Designing a nanobody against a DUF3791 domain-containing protein

The target is a DUF3791 domain-containing protein from Bacteroidales, represented by this sequence: MMNKIRYINMCITEFGKKFGMEPHIAFNYLKEYKGIDFLNRYYEAEHQLSLNDAINDLISICKRNGGTVE

The starting binder is a nanobody, numbered sequentially along its chain: QVKLEESGGGLVQAGGSLRLSCAASGSTSSIKFVGWFRQAPGKEREFVADIYISTNATYYADSVKGRFTIYRDNYKNTVYLQMNSLKPEDTAVYYCNAIVKGSLGDYWGQGTQVTVSS

Backbone model:
Amino acid sequence: MMNKIRYINMCITEFGKKFGMEPHIAFNYLKEYKGIDFLNRYYEAEHQLSLNDAINDLISICKRNGGTVE
Amino acid sequence: QVKLEESGGGLVQAGGSLRLSCAASGSTSSIKFVGWFRQAPGKEREFVADIYISTNATYYADSVKGRFTIYRDNYKNTVYLQMNSLKPEDTAVYYCNAIVKGSLGDYWGQGTQVTVSS
Repeated sequence: MMNKIRYINMCITEFGKKFGMEPHIAFNYLKEYKGIDFLNRYYEAEHQLSLNDAINDLISICKRNGGTVE
Repeated sequence: QVKLEESGGGLVQAGGSLRLSCAASGSTSSIKFVGWFRQAPGKEREFVADIYISTNATYYADSVKGRFTIYRDNYKNTVYLQMNSLKPEDTAVYYCNAIVKGSLGDYWGQGTQVTVSS
């Protein structure tokens, strides 16, 4: 639970860093396009990946749900 | 590159069942996620279900939970959507989507029509 929350915050921050977004903007984008839901439901597999691989998964998951970033 | 082909759609009465298939071909060894989406005329495409291939973990939209089941079989390259207790509201074109490792995008099938009559 605490580890999942820390992991999700790390993904938000790193996604924002990659795309020049402040953390609250990155969070809003990831929430809107199902990225946060994805991290919650698939945490067990995703947190074992490199952060770069997890960010690439987020890019693709958000795009399939209507997101425009990347 | 990956190609997806949906099949199994058709006309069915309310309360009935259908099983959709999503067959993948091409560079399929790196598929990470397969999902089902649907789009009714005049509506936005909506998420139905997906499966994390390496773990078989699944997730469902609230509107189909308990009625639909996504799974893959022993062939690895085919994902199914079992749709039970079908309602007229389930009428839509159903699309399969795949996300591959290292891809910054996704692959879509051409869709299969499901029509549920009362």

Every structure and every effect on binding described here is computed, and none has been measured.

What does D50→G do in the binder's CDR2, where the aspartate forms salt bridges with target R41 and R64 and lies against target Y42, hydrogen bonding to it? The variant is predicted to bind far worse, and the model cannot place it reliably on the target. Glycine has no side chain, so it probably leaves the arginines without a countercharge and opens a gap beside the tyrosine. The starting design remains the parent, the best design so far and the one from which the next variant is made.

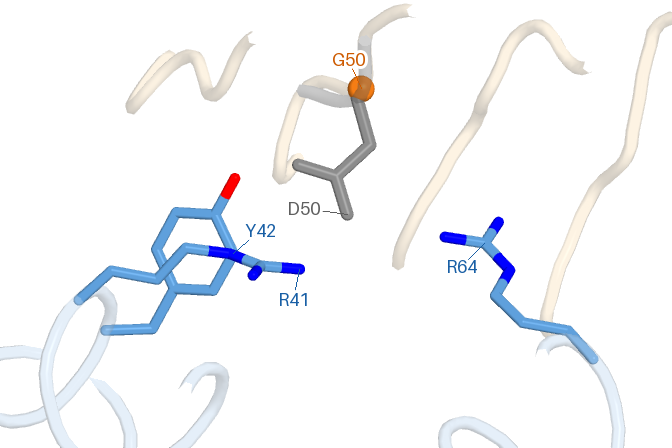
D50→G laid onto the parent's pose, with the old residue in gray, the new one in orange and target R41, Y42 and R64 in blue. Only one of the repeated predictions is pictured each time, with dashes for its possible hydrogen bonds; some don't hold up in repeat predictions, and the text doesn't count them.

How does F33→Y fare in CDR1, where the phenylalanine rests against target F38 and D57? It is predicted to weaken binding greatly and is discarded. No dependable complex emerges. Tyrosine adds only a hydroxyl, which suggests that the tip of the ring has little spare room, or that a polar group there gives up its water without finding a good partner.

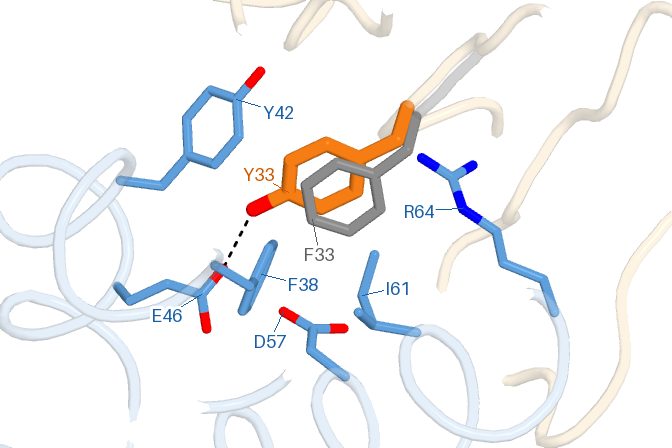
F33→Y among target F38, Y42, E46, D57, I61 and R64.

What about N97→W in CDR3, replacing an asparagine that touches target R64 and hydrogen bonds to it, partly through backbone atoms? By the model, this variant is far less likely to bind, so N97 stays. Its position on the target is uncertain, but tryptophan is much larger than asparagine and lacks the amide oxygen that can accept a hydrogen bond from arginine. Either difference could account for the loss.

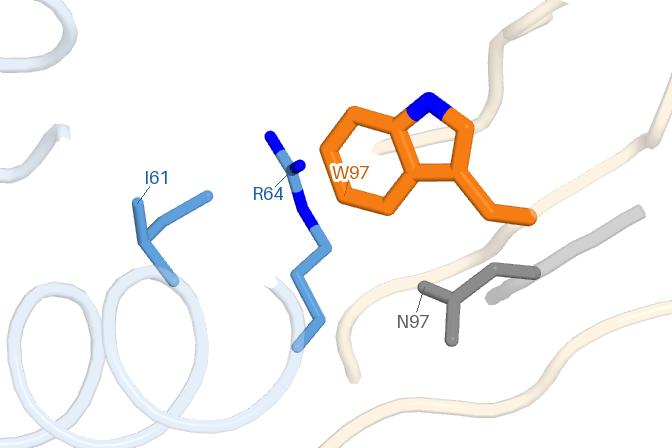
N97→W beside target I61 and R64.

What follows from K32→R in CDR1, where the lysine lies against target D57 and forms a salt bridge with it? The variant is predicted to bind better and becomes the parent. The arginine keeps the contacts with D57 and adds a salt bridge to target E46, probably because its broad guanidinium group can span acids that a lysine tip cannot. The gain comes despite losses elsewhere: binder D50 gives up its salt bridge to target R41, binder S103 its backbone hydrogen bond to target S60, and binder W108 its contact with target R64.

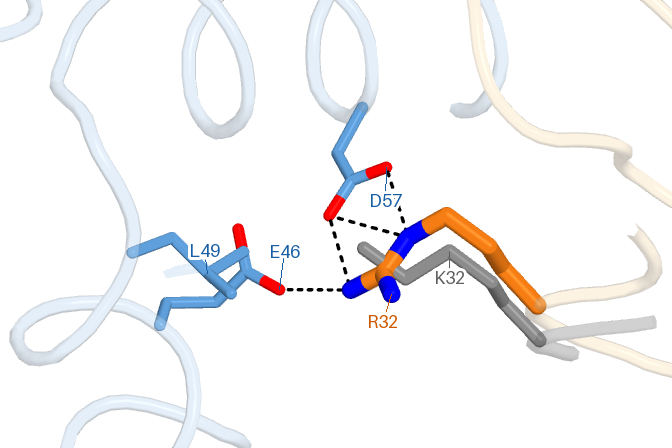
K32→R with target E46, L49 and D57.

How does the design respond to A57→K in CDR2, where the alanine sits against target Y42? Predicted binding is about the same, and the parent is kept. The lysine still touches Y42, and binder W108 returns to target R64. The hydrocarbon stem of lysine can plausibly stand in for the alanine methyl while its charged end stays in water.

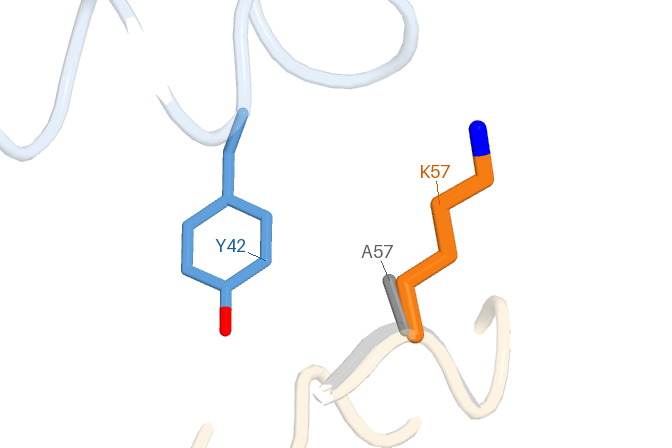
A57→K next to target Y42.

What happens with L104→T in CDR3, at a leucine that in this parent only grazes target K63? The substitution is predicted to weaken binding, and the variant is set aside. Yet the threonine nestles against target N56 and I59 and makes backbone hydrogen bonds to target S60 and K63, while binder S103 regains its bond to S60. Binder R32 loses its salt bridge with target E46, which may offset these gains, though the contacts do not fully explain the result.

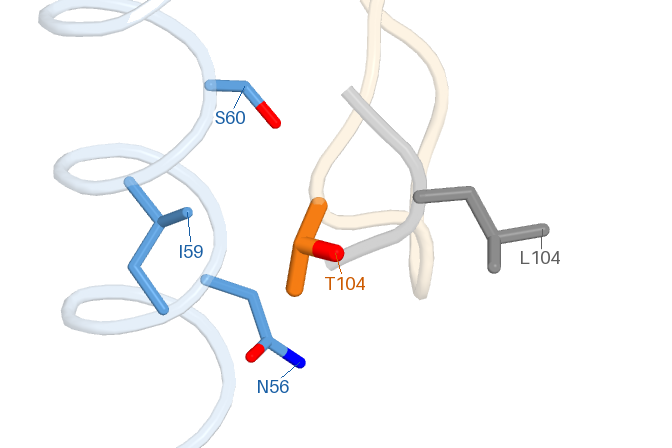
L104→T near target N56, I59 and S60.

What is the effect of R32→P, given that this binder arginine pairs with target E46 and D57? The variant is predicted to bind far worse, with no convincing bound arrangement, and R32 is retained. Proline offers the acids no positive charge, and its ring restricts the backbone, so it may also distort CDR1.

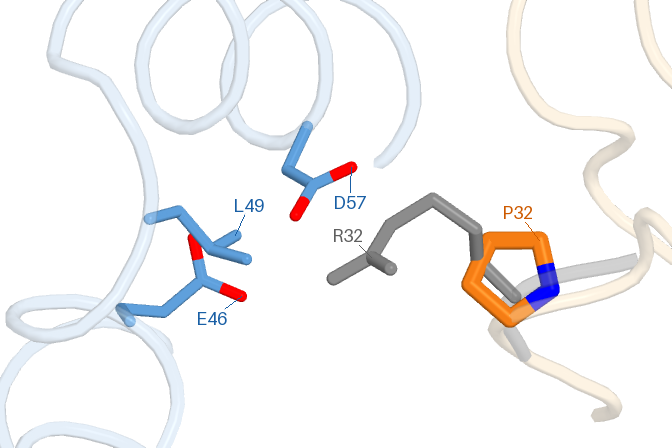
R32→P with target E46, L49 and D57.

Where does G105→D lead, at a CDR3 glycine that only brushes target S60 and K63? The model finds binding essentially unchanged, so the parent stands. The aspartate makes no lasting contact with the target. Nearby, binder N97 gains a backbone hydrogen bond to target R64 and binder L104 engages target I59 and K63, while binder D106 slips off R64. The side chain at 105 probably lies too far out to matter much.

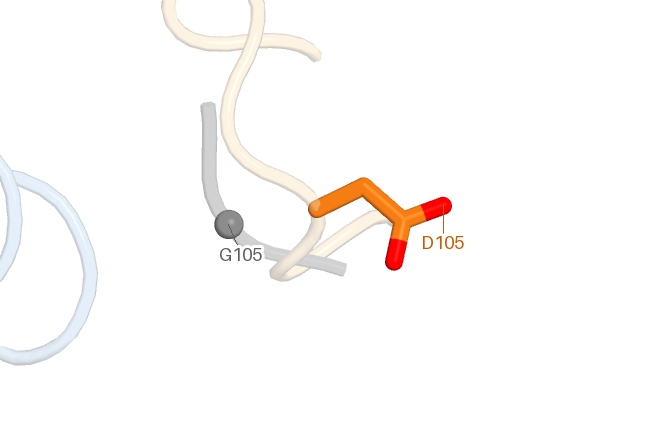
G105→D with the parent laid onto the variant's pose and no target residue near enough to be drawn.

What comes of Y52→Q in CDR2, where the tyrosine covers target Y42, A45 and E46 and hydrogen bonds to E46? Binding is predicted to weaken sharply, and the tyrosine stays. Glutamine preserves the hydrogen bond and the contact with Y42, but no longer packs against A45 or E46, and binder D106 loses touch with target R64. Since the hydrogen bond survives, the broad surface of the ring seems to supply much of this residue's value.

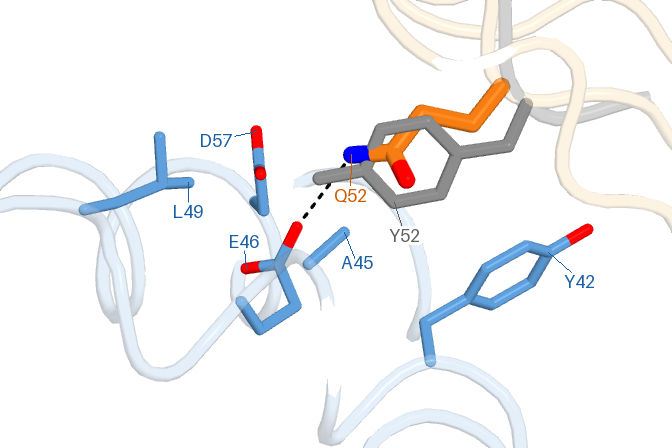
Y52→Q among target Y42, A45, E46, L49 and D57.

How do A57→K/L104→T/G105→R/D106→N behave together, when the alanine touches target Y42, the leucine skims target K63, the glycine skims target S60 and K63, and the aspartate leans on target R64? The combination is predicted to bind better, and all four substitutions pass into the new parent. Binder K57 stays on Y42 and hydrogen bonds to the backbone of target R41. Binder T104 meets target N56 and I59 and makes backbone hydrogen bonds to S60 and K63, while R105 remains at the fringe. Binder N106 stays on R64 and hydrogen bonds to the backbone of S60.

Elsewhere, binder R32, S103 and W108 gain contacts with target L49, S60 and R64, respectively. R32 loses its salt bridge to target E46, and binder F33 and N97 stop packing against target D57 and R64. A closer fit of CDR3 along the target helix may explain the gain, but no single substitution can be credited. Alone, A57→K was neutral and L104→T unfavorable, so single tests can be a poor guide to a combination.

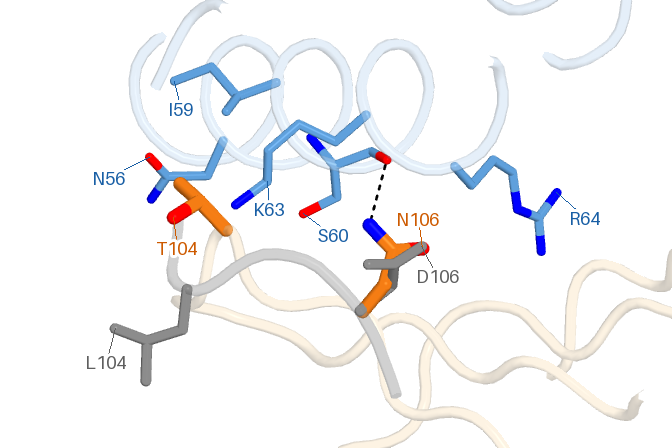
L104→T and D106→N alongside target N56, I59, S60, K63 and R64.

What should we expect of D50→E/I99→R/S103→K/T104→I? In the parent, D50 engages target Y42 and R64, I99 lies across target S60, I61 and R64, S103 has a backbone hydrogen bond to S60, and T104 contacts target N56, I59, S60 and K63. The model rates the variant far less likely to bind and finds no secure placement for it, so none of these is kept. An arginine at 99 could crowd and repel target R64, and the longer glutamate could misalign the salt bridge, but the effects cannot be separated.

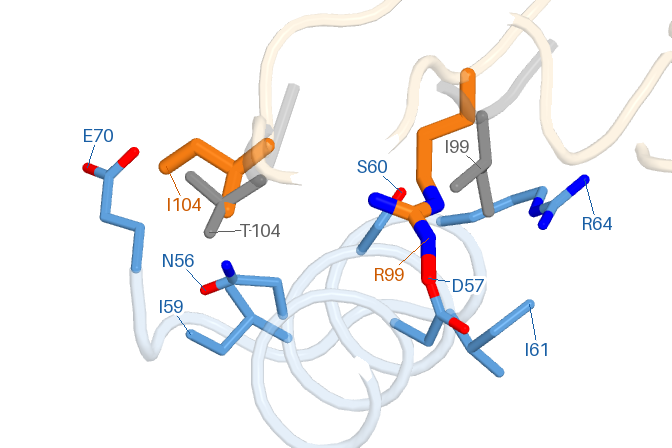
I99→R and T104→I with target residues including N56, I59, S60, I61 and R64.

And what of V34→D/Y52→I/N97→M/R105→N? Binder V34 has no persistent target contact, Y52 covers target Y42, A45 and E46, N97 hydrogen bonds to target R64, and R105 lightly touches target S60 and K63. This set is predicted to bind far worse and is dropped. With no trustworthy complex to inspect, several causes remain possible. The ring at 52 and the amide at 97 are both gone, and if V34 points into the nanobody's core, a charge there could disturb the fold.

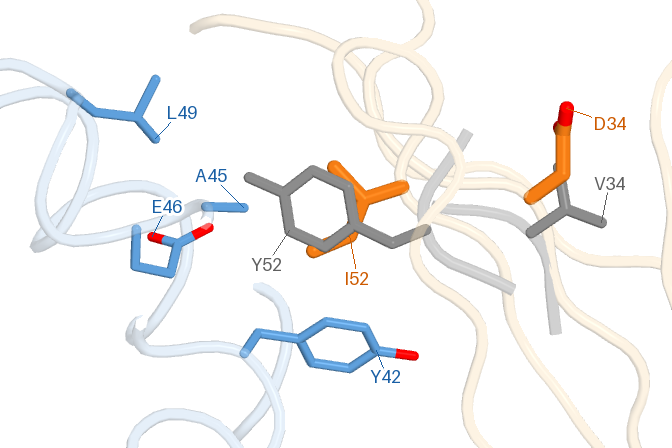
Y52→I and V34→D, shown with target Y42, A45, E46 and L49.

How does D50→F/Y52→N/N97→S/N106→L compare with the parent, in which D50, N97 and N106 all contact target R64, D50 and Y52 meet target Y42, and Y52 extends over target A45 and E46? It is predicted to weaken binding severely, leaving the parent in place. The model settles on no clear way of docking it. A plausible reading is that R64 loses its countercharge and much of its polar surroundings just as the neighboring surface loses its covering ring, though the share of each substitution is unknown.

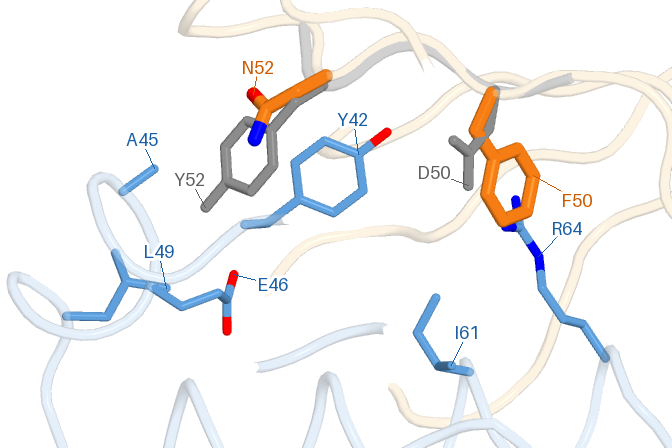
D50→F and Y52→N laid onto the parent's pose, with target Y42, A45, E46, L49, I61 and R64.

What does F33→L do, now that the binder's phenylalanine lies against target F38 and Y42? It is predicted to strengthen binding, and this variant becomes the parent. Leucine keeps only the contact with Y42, and binder I99 loses touch with target R64, but binder R32 recovers its salt bridge to target E46. A smaller nonpolar side chain may fit this spot more easily and let the adjacent arginine settle between the acids. That would also agree with the poor result for the larger, more polar tyrosine.

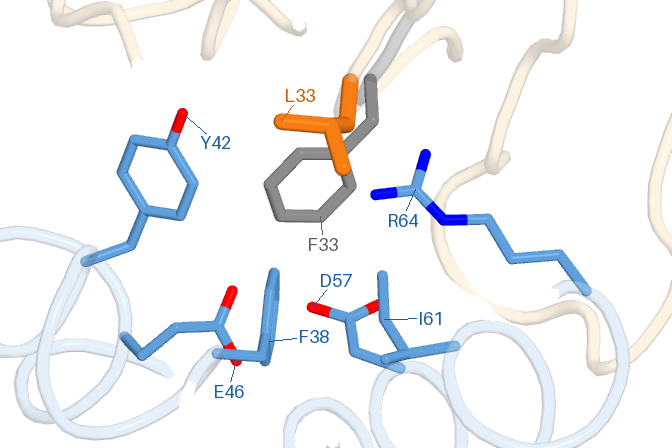
F33→L among target F38, Y42, E46, D57, I61 and R64.

What about Y59→N, at a CDR2 tyrosine that leans on target R41? The variant is predicted to bind about as well as the parent, which keeps Y59. Asparagine still touches R41 and adds a backbone hydrogen bond to target Y42. Binder Y52 gains contact with target F38, and binder K57 comes against R41, bringing like charges close. Gains and costs may cancel, and the ring appears much less important here than at binder position 52.

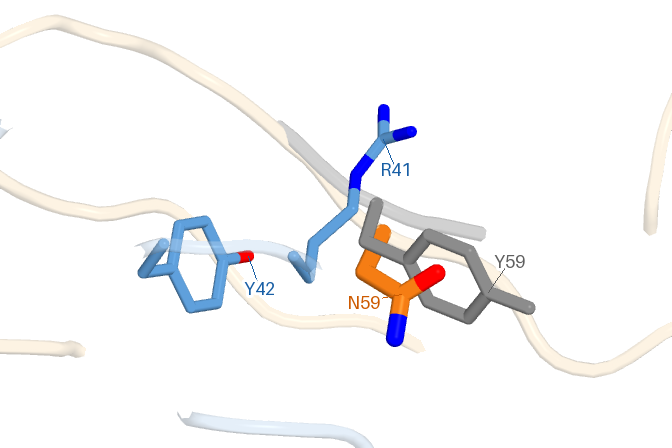
Y59→N beside target R41 and Y42.

How does D50→N turn out, putting an amide in place of the binder carboxylate that pairs with target R64 and both touches and hydrogen bonds to target Y42? By the model, the variant is less likely to bind, and D50 is kept. Asparagine makes a hydrogen bond to R64 in place of the salt bridge and loses Y42. Binder Y52 picks up target F38 and binder Y59 hydrogen bonds to target R41, apparently without making up the difference. Because asparagine and aspartate are nearly the same size, the result points to the negative charge itself.

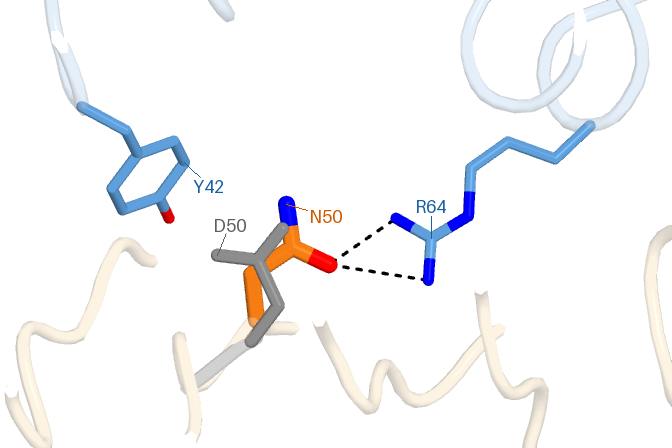
D50→N with target Y42 and R64.

What results from R105→T in CDR3, where the arginine makes only glancing contact with target S60 and K63? There is no appreciable change in predicted binding, and the parent carries on with R105. Threonine is just as loosely engaged, and binder Y52 gains contact with target F38. Together with G105→D, this suggests a position that is largely indifferent to size and charge.

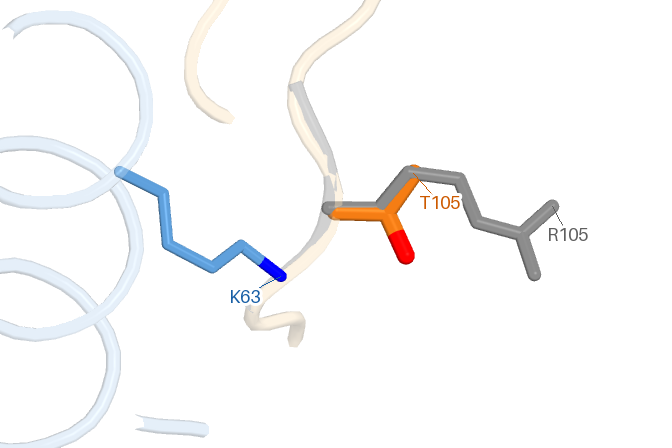
R105→T near target K63.

How does the model treat L33→I/K57→R/Y59→H/N97→K, when binder L33 and K57 rest on target Y42, Y59 rests on target R41, and N97 hydrogen bonds to target R64? The variant is predicted to bind far worse and is not carried forward. Its bound position is unresolved. Lysine at 97 would set a positive charge beside R64, and isoleucine branches closer to the backbone than leucine and might fit poorly at 33, but neither explanation is tested on its own.

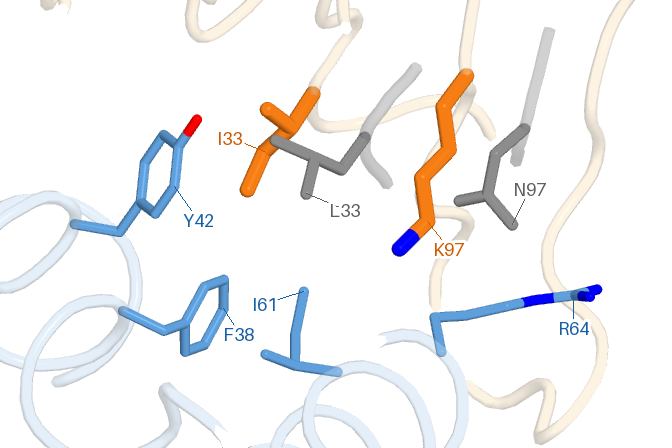
L33→I and N97→K with target F38, Y42, I61 and R64.

What happens with R32→K/Y52→F/I99→S/N106→D? Binder R32 bridges target E46 and D57 and touches target L49, Y52 covers target Y42, A45 and E46 with a hydrogen bond to E46, I99 lies on target S60 and I61, and N106 contacts target S60 and R64. Together the substitutions are predicted to weaken binding greatly, with no well-defined complex, and the parent is retained. K32 and D106 were both tolerated in the starting design, so losing the tyrosine hydroxyl or the isoleucine's bulk may matter more, although several smaller losses could simply add up.

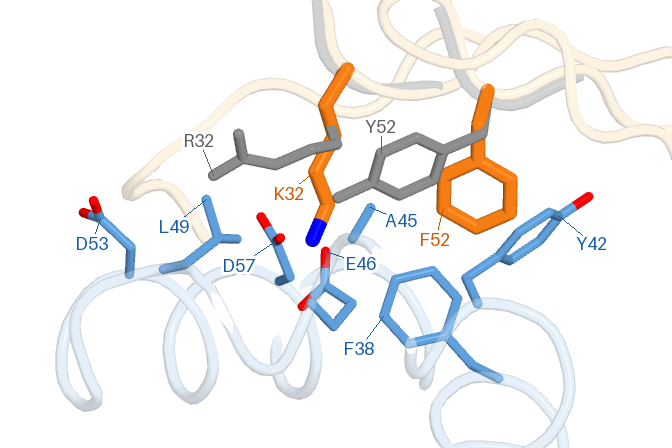
Y52→F and R32→K laid onto the parent's pose, with target residues including Y42, A45, E46, L49 and D57.

The best design overall carries K32→R/F33→L/A57→K/L104→T/G105→R/D106→N. It is predicted to bind far better than the starting nanobody, and its interface is modelled with confidence.

Its sequence is: QVKLEESGGGLVQAGGSLRLSCAASGSTSSIRLVGWFRQAPGKEREFVADIYISTNKTYYADSVKGRFTIYRDNYKNTVYLQMNSLKPEDTAVYYCNAIVKGSTRNYWGQGTQVTVSS

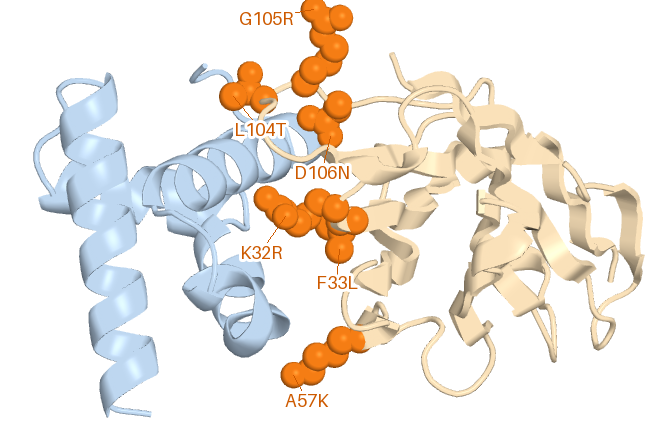
The final complex, with the target in pale blue, the binder in pale orange and the side chains that differ from the start as orange spheres.

Against this largely helical site, the predictions favor a binder that matches charges locally. Arginine at binder position 32 can reach target E46 and D57, while aspartate at 50 pairs with target R64 and hydrogen bonds to target Y42. The small, neutral amide of binder N97 also serves R64, with binder N106 and the framework residues F37 and W108 packed around that arginine. For shape, the predictions favor a tyrosine ring at 52 over target Y42, A45 and E46, and a moderately sized nonpolar residue, leucine, at 33.

In CDR3, the favored design lays I99 against target S60 and I61, and hydrogen bonds to the target helix through S103, T104 and N106, although T104 and N106 are supported only as part of a combination. Binder positions 57, 59 and 105 tolerate the single substitutions tried and look like the freest places to vary. The predictions argue against removing the charge at 50, placing proline at 32 or tyrosine at 33, giving up the ring at 52, or putting a bulky ring at 97. Less directly, from combined substitutions, they also warn against positive charges at 97 or 99, next to target R64.